User: Which surface of the target does this minibinder cover? The target is a bacterial DUF1508 domain-containing protein.

Target sequence: MATFPFGWLRGIEDDNWQILWDSQTRILYVKGALSKRVIDLGQSSTWQEAKSLADRVRNEPELYIDL

Starting binder: SVRALYEDSIRRLEELLRAIAHDPRFAADRRMVRGIIDEAREQLADAERSGDRRRNRITAVLFHTATRNLVAEIRAAMQ

The two are predicted to dock like this:
Amino acid sequence: MATFPFGWLRGIEDDNWQILWDSQTRILYVKGALSKRVIDLGQSSTWQEAKSLADRVRNEPELYIDL
Amino acid sequence: SVRALYEDSIRRLEELLRAIAHDPRFAADRRMVRGIIDEAREQLADAERSGDRRRNRITAVLFHTATRNLVAEIRAAMQ
Repeated sequence: MATFPFGWLRGIEDDNWQILWDSQTRILYVKGALSKRVIDLGQSSTWQEAKSLADRVRNEPELYIDL
Repeated sequence: SVRALYEDSIRRLEELLRAIAHDPRFAADRRMVRGIIDEAREQLADAERSGDRRRNRITAVLFHTATRNLVAEIRAAMQ
């Protein structure tokens, strides 16, 4: 299993969230470091789609983290 | 160090690219691996600008672990 980190979302709802991508399942998700909550952001068919989604999450995290 | 971890990750991925360079079964994997190399370079650049050394080290270790697992998975599929 190869789960790649795409960065951190700091200070959202008093937590830090890590953007993670599983290259086998191709699911992108965020995981709260304190809450342990996992938000599934969907499966991407290609790396380029996964990277684009990860970049959007980094730029507008409030749209993807429903707290 | 964070730099050493990312540089080792990149080295392992570049070795893998050479191993699959001419195998049409792995065309999509080559595109993915090239993208992951670019991401490793971006994360290293970000880490060298950031003051959060602990999170940067954690991220670099996770990236390196994921790299080793991916390389092992693709090499197993080559057999």

Reply: The binder's second and third helices cover the target's N-terminal stretch, M1 to R10, and a helix bearing W47 and K51. All structures and outcomes here come from computation, not measurement.

User: Round one is G35N/E42K/D46I. Binder G35 grazes target W47, E42 forms a salt bridge with target K51, and D46 has no lasting contact. Is this variant worse at binding than the starting design?

Reply: Yes, it is predicted to be far worse, with no reliable placement on the target. Lysine facing K51 may turn attraction into repulsion, and asparagine may crowd W47.

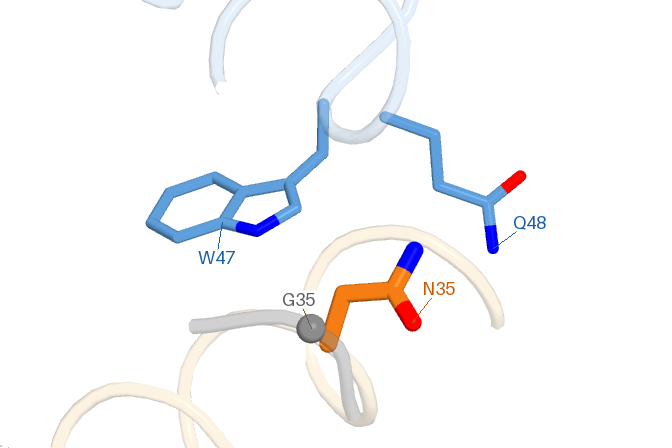
G35N near target W47 and Q48, with the old side chain gray, the new one orange and target residues blue. Here and below, any dashes link polar atoms that lie close in one sampled model; some don't hold up in repeat predictions, and the text doesn't count them.

User: I only want improvements. Does Q43L/D46E/L70F qualify? Binder Q43 hydrogen-bonds to the backbone of target P5, L70 rests on target F4, and D46 is free.

Reply: It doesn't; predicted binding goes down. F70 still meets F4 and E46 stays free, but L43 only skims target P5, F6 and G7. Losing glutamine's hydrogen bond is a plausible cause.

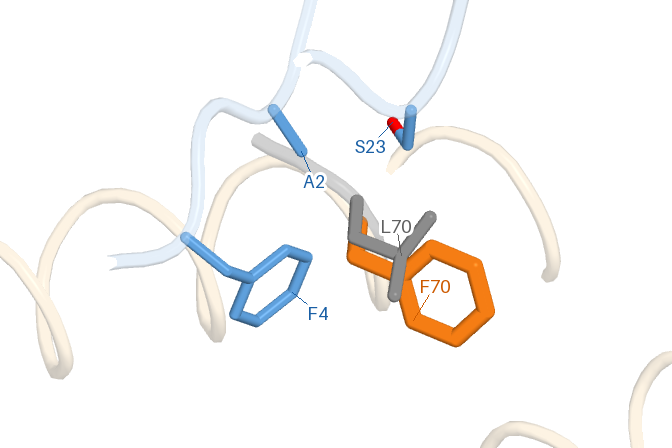
L70F with target A2, F4 and S23.

User: Would you expect Q43M/T59I/E73V to loosen the hold? Binder Q43 and E73 bond to the target backbone at P5 and M1, while T59 touches P5 and bonds to W8.

Reply: Yes, the predicted hold loosens greatly, leaving no trustworthy complex. None of the new side chains can hydrogen-bond, so polar anchors are probably lost together.

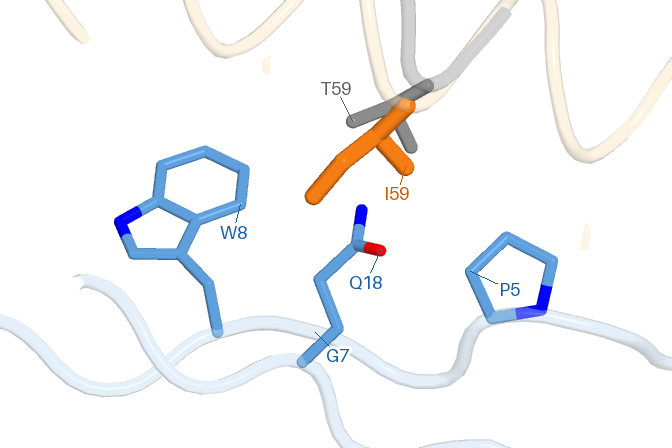
T59I with target P5, G7, W8 and Q18.

User: Binder I36 lies against target F4 and W47, and D52 pairs with target R10. True or false: I36T/D52E would cost some binding.

Reply: True, much of the predicted binding is lost, and the binder's position becomes uncertain. Glutamate keeps the charge, so I suspect the polar threonine between aromatic rings.

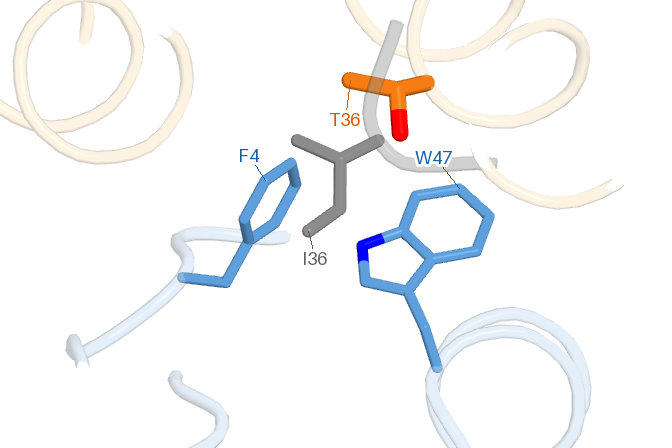
I36T with target F4 and W47.

User: Does E39V/E42T/A66G make a weaker binder? Its E39 and E42 pair with target K51, E39 also touches W47, and A66 sits against target A2, T3 and F4.

Reply: Yes, far weaker by prediction, with no convincing fit. Both acids facing K51 disappear, and glycine may destabilize the third helix; their effects can't be separated.

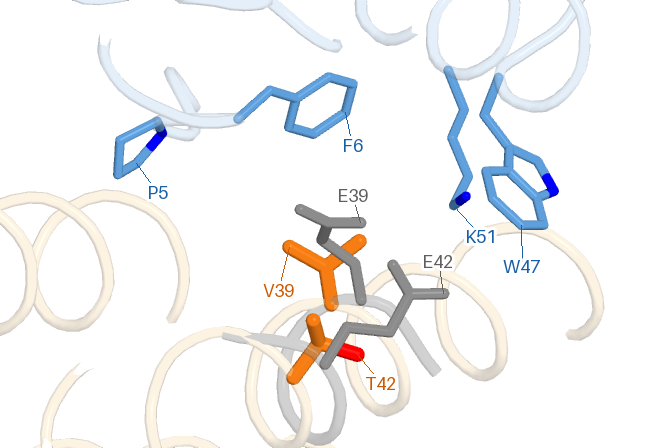
E39V and E42T with target P5, F6, W47 and K51.

User: Predict how R31L/N69F/E73D affects complex formation. Binder R31 brushes target Q48, N69 and E73 bond to the backbone of target M1, and N69 also touches M1 and A2.

Reply: It is predicted to be about unaffected. F69 covers M1 and A2, D73 hardly reaches M1, and L31 loses touch. These edge hydrogen bonds seem dispensable, or offset by the new ring.

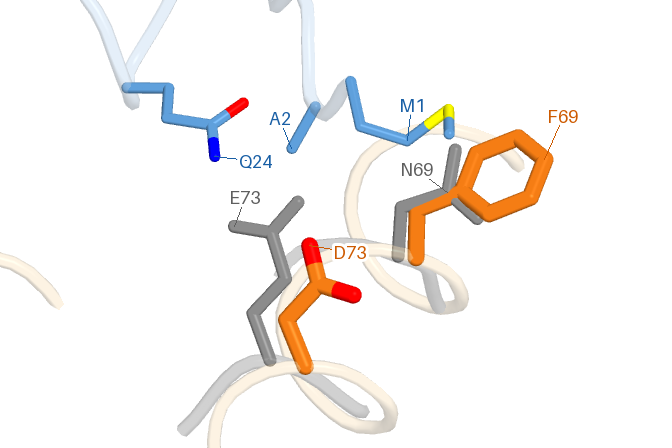
N69F and E73D with target M1, A2 and Q24.

User: Is L13D/L62T/F63W worse than the best design so far, still the original? Binder L13 is off the interface, L62 touches target P5, and F63 touches F4 and P5.

Reply: No, they're predicted to be comparable. T62 and W63 keep those contacts, and W63 also reaches target W47. Binder G35 gains a backbone bond with W47 while R55 leaves target N16, so gains and losses may cancel.

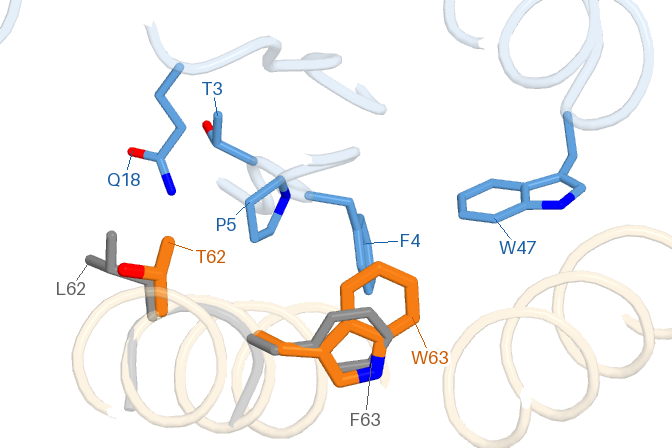
F63W and L62T with target T3, F4, P5, Q18 and W47.

User: Does Y6M/L62I/F63M qualify as an improvement? Binder Y6 makes no contact; L62 and F63 again cover target P5, with F63 also on F4.

Reply: It qualifies; predicted binding rises greatly, and all three edits carry forward. M6 stays free, I62 adds target L20, and M63 keeps F4 and P5. Hydrogen bonds form from binder R55 to N16 and G35 to W47, and I58 meets W8, though D52 loses its salt bridge. Branched isoleucine beside flexible methionine may seat the helix better.

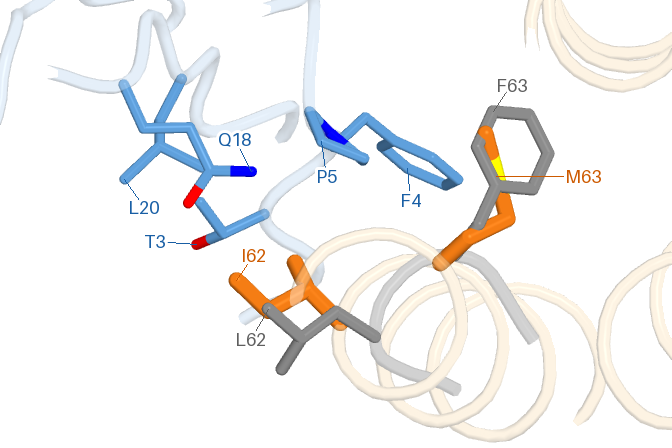
L62I and F63M with target T3, F4, P5, Q18 and L20.

User: Would Q43Y/A66P/N69M loosen this new design's hold? Binder Q43 bonds to target P5, A66 sits on A2 through F4, and N69 now only grazes M1 and A2.

Reply: Yes, sharply in the prediction, which finds no dependable arrangement. Proline probably disrupts the helix, and tyrosine is unlikely to reproduce glutamine's bond.

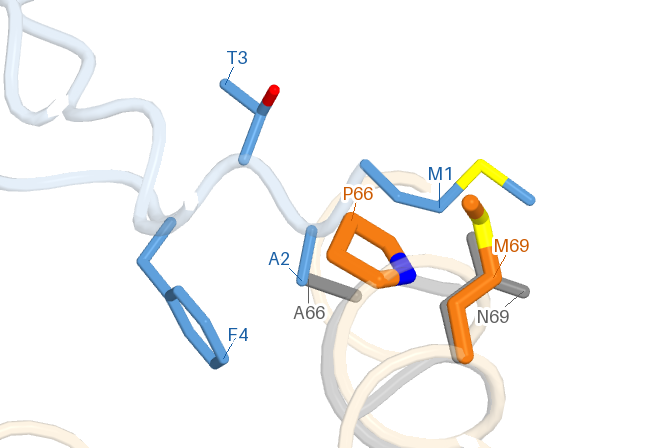
A66P and N69M, laid onto the earlier design's pose, with target M1, A2, T3 and F4.

User: Binder D46 has no regular partner, and T67 just brushes target F4. True or false: D46E/T67V would cost binding.

Reply: False; it gains predicted binding, and both edits are kept. Neither new residue makes lasting contact, and binder M32, G35 and M63 lose interactions with W21, W47 and F4, respectively. The contacts don't explain this gain.

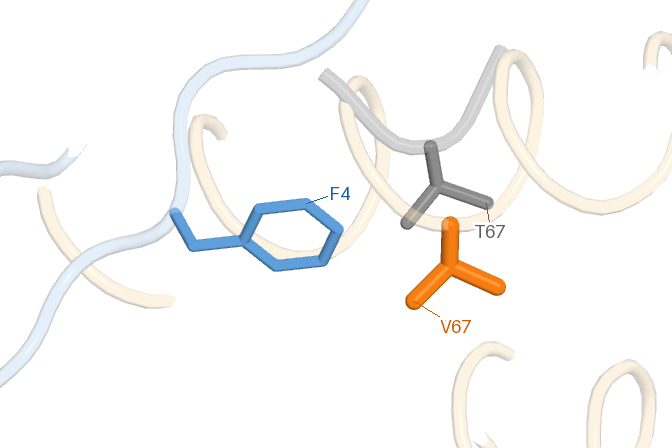
T67V with target F4.

User: Does R55Q/M63F weaken that design? Binder R55 lies against target W8 and N16, and M63 against P5.

Reply: Yes, it is predicted to be much weaker. Q55 keeps W8 and bonds to R10 but leaves N16, and F63 touches F4 and P5. Binder A66 gains A2, but I58 and I62 lose W8 and L20, suggesting the helix sits less snugly.

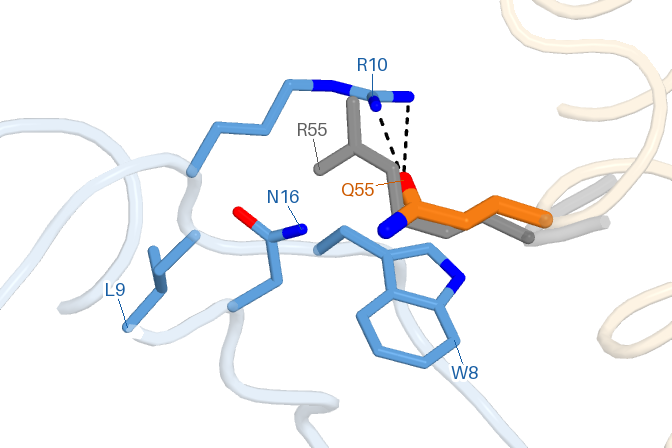
R55Q with target W8, L9, R10 and N16.

User: Predict complex formation for R55H/M63Q/L70F. Binder R55 spans target W8 and N16, M63 touches P5, and L70 skims F4.

Reply: It is predicted to be strongly disfavoured, with no credible docking. Histidine lacks arginine's reach, and glutamine puts a polar group on a greasy patch; either could matter.

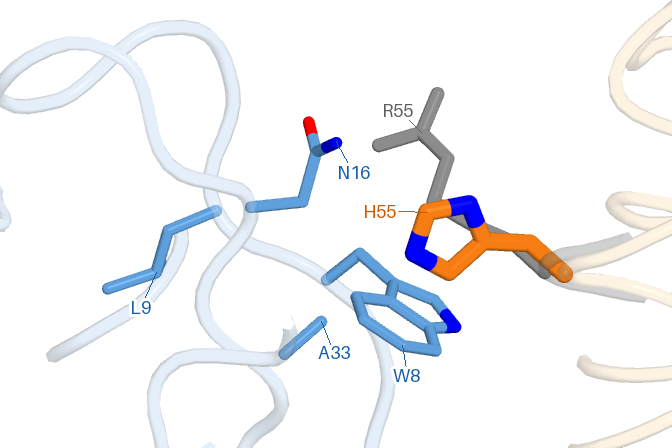
R55H, laid onto the earlier design's pose, with target W8, L9, N16 and A33.

User: Is L13V/E39T/I58T worse than the best design so far? Binder L13 is off the interface, E39 touches target F6 and W47 and pairs with K51, and I58 touches W8.

Reply: No, it's predicted to be better, and all three are retained. V13 stays free, T58 keeps W8, and T39 nestles against F4, W47 and K51. Binder I36 and N69 gain M1 and M63 regains F4, while T59 leaves P5. Closer packing may outweigh losing the K51 salt bridges from both E39 and E42.

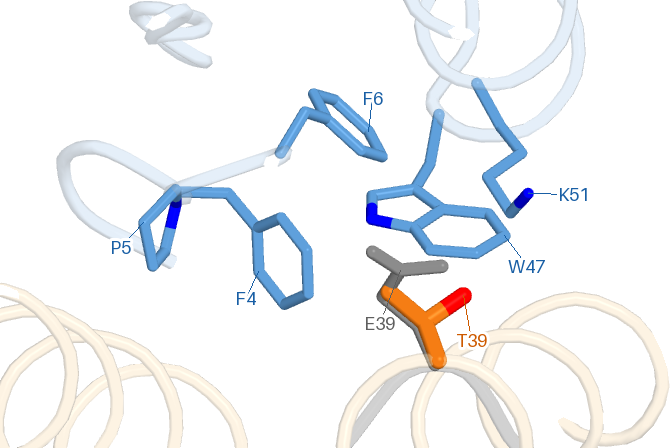
E39T with target F4, P5, F6, W47 and K51.

User: Does G35A/I62F/M63V qualify as a gain over that? Binder G35 grazes target W47, I62 contacts P5 and L20, and M63 contacts F4 and P5.

Reply: It doesn't; predicted binding drops steeply and the placement is unreliable. Alanine may crowd W47, phenylalanine may be too bulky, or valine too short.

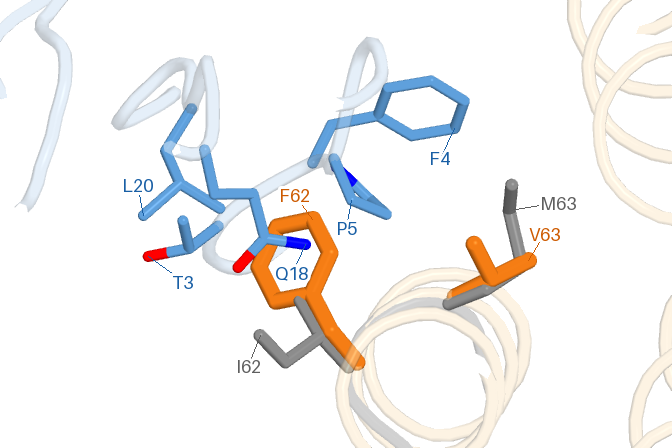
I62F and M63V, laid onto the earlier design's pose, with target T3, F4, P5, Q18 and L20.

User: Would G35V/I62V loosen the hold? Again, binder G35 is beside target W47, and I62 on P5 and L20.

Reply: Yes, greatly, and no clear complex is predicted. Trimming I62 may forfeit L20, but every replacement of G35 has accompanied a large loss, suggesting little room beside W47.

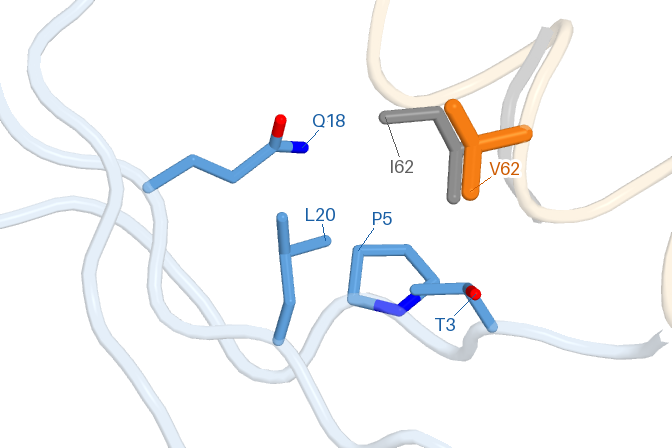
I62V with target T3, P5, Q18 and L20.

User: Binder E46 brushes target R58, and M63 covers F4 and P5. True or false: E46D/M63F, restoring the original residues, would cost binding.

Reply: True, the predicted loss is large. D46 loses touch, while F63 keeps both partners. Despite new hydrogen bonds to W47 and Q48, binder I36, T39 and T58 lose M1, F4 and W8, respectively. The rigid ring may shift the binder, though M63F never appears alone.

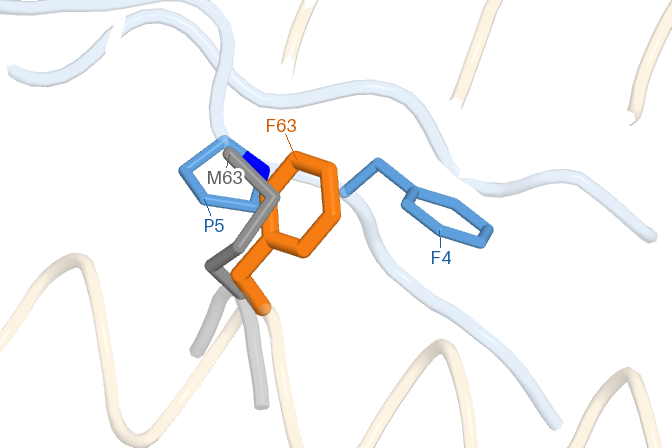
M63F with target F4 and P5.

User: Does E15D/I36V make a weaker binder? Its E15 has no target partner, and I36 touches target M1, F4 and W47.

Reply: Not weaker, just about equivalent in the prediction, so the edits aren't kept. D15 stays free, and V36 loses M1 but keeps both rings. Valine, shaped like threonine but nonpolar, apparently suffices.

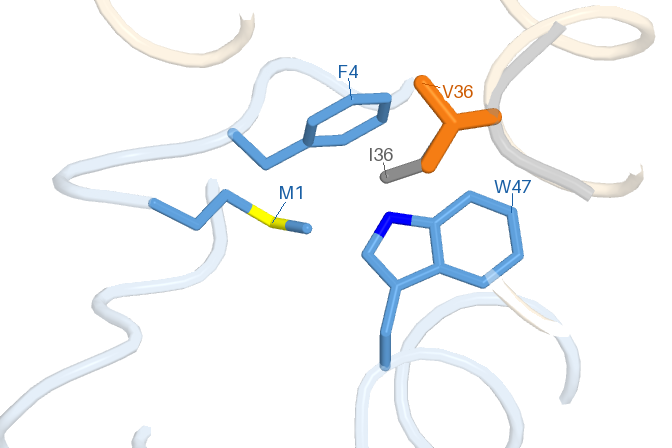
I36V with target M1, F4 and W47.

User: Predict complex formation for I36W/R55L/A66L. Binder I36 meets target M1, F4 and W47, R55 meets W8 and N16, and A66 meets F4.

Reply: It is predicted to be heavily disfavoured, without a settled binding position. Tryptophan and leucine may overfill the space around F4, and L55 probably can't reach as far as arginine.

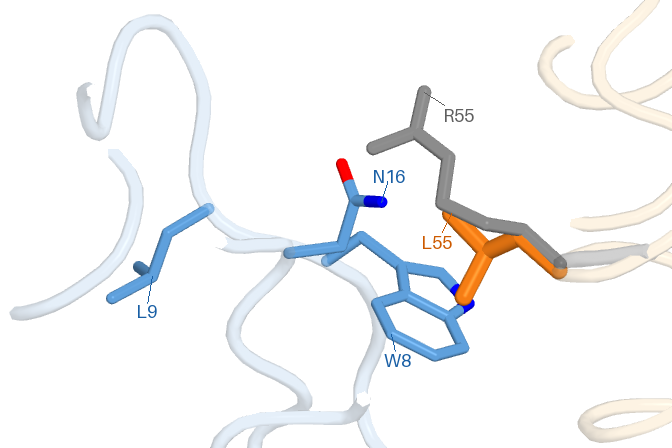
R55L, laid onto the earlier design's pose, with target W8, L9 and N16.

User: Which design is best overall?

Reply: The one carrying Y6M/L13V/E39T/D46E/I58T/L62I/F63M/T67V. It is predicted to bind far better than the start, with a confidently modelled interface.

Final binder: SVRALMEDSIRRVEELLRAIAHDPRFAADRRMVRGIIDTAREQLAEAERSGDRRRNRTTAVIMHTAVRNLVAEIRAAMQ

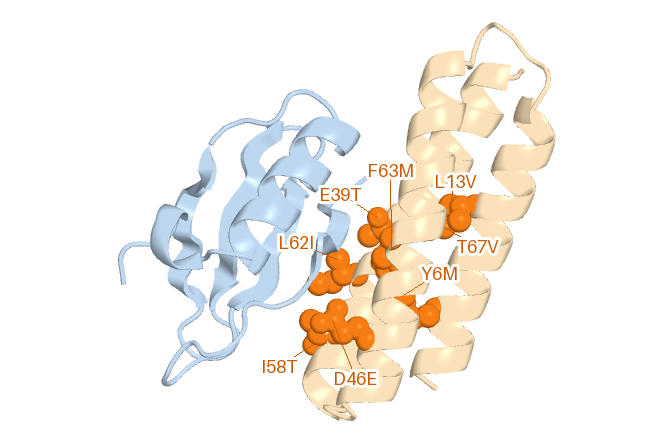
The final complex, target pale blue and binder pale orange, with side chains that differ from the start as orange spheres.

User: What does this target want from a binder?

Reply: Edits always came in groups, so single positions are inferences. The predictions favor close, mostly nonpolar packing over target F4, P5, L20 and W47. On the binder, that means methionine at 32 and 63, isoleucine at 62, isoleucine or valine at 36, threonine at 39, and little bulk at G35 and A66.

They also favor keeping binder Q43 bonded to the backbone of target P5, T59 bonded to W8, and the long R55 across W8 and N16. Binder positions 69 and 73, by target M1, look more tolerant, and salt bridges to K51 appear optional.

The predictions argue against a positive charge facing K51, any side chain at binder position 35, polar or bulky residues at 36, glycine, proline or leucine at 66, and a return to phenylalanine at 63.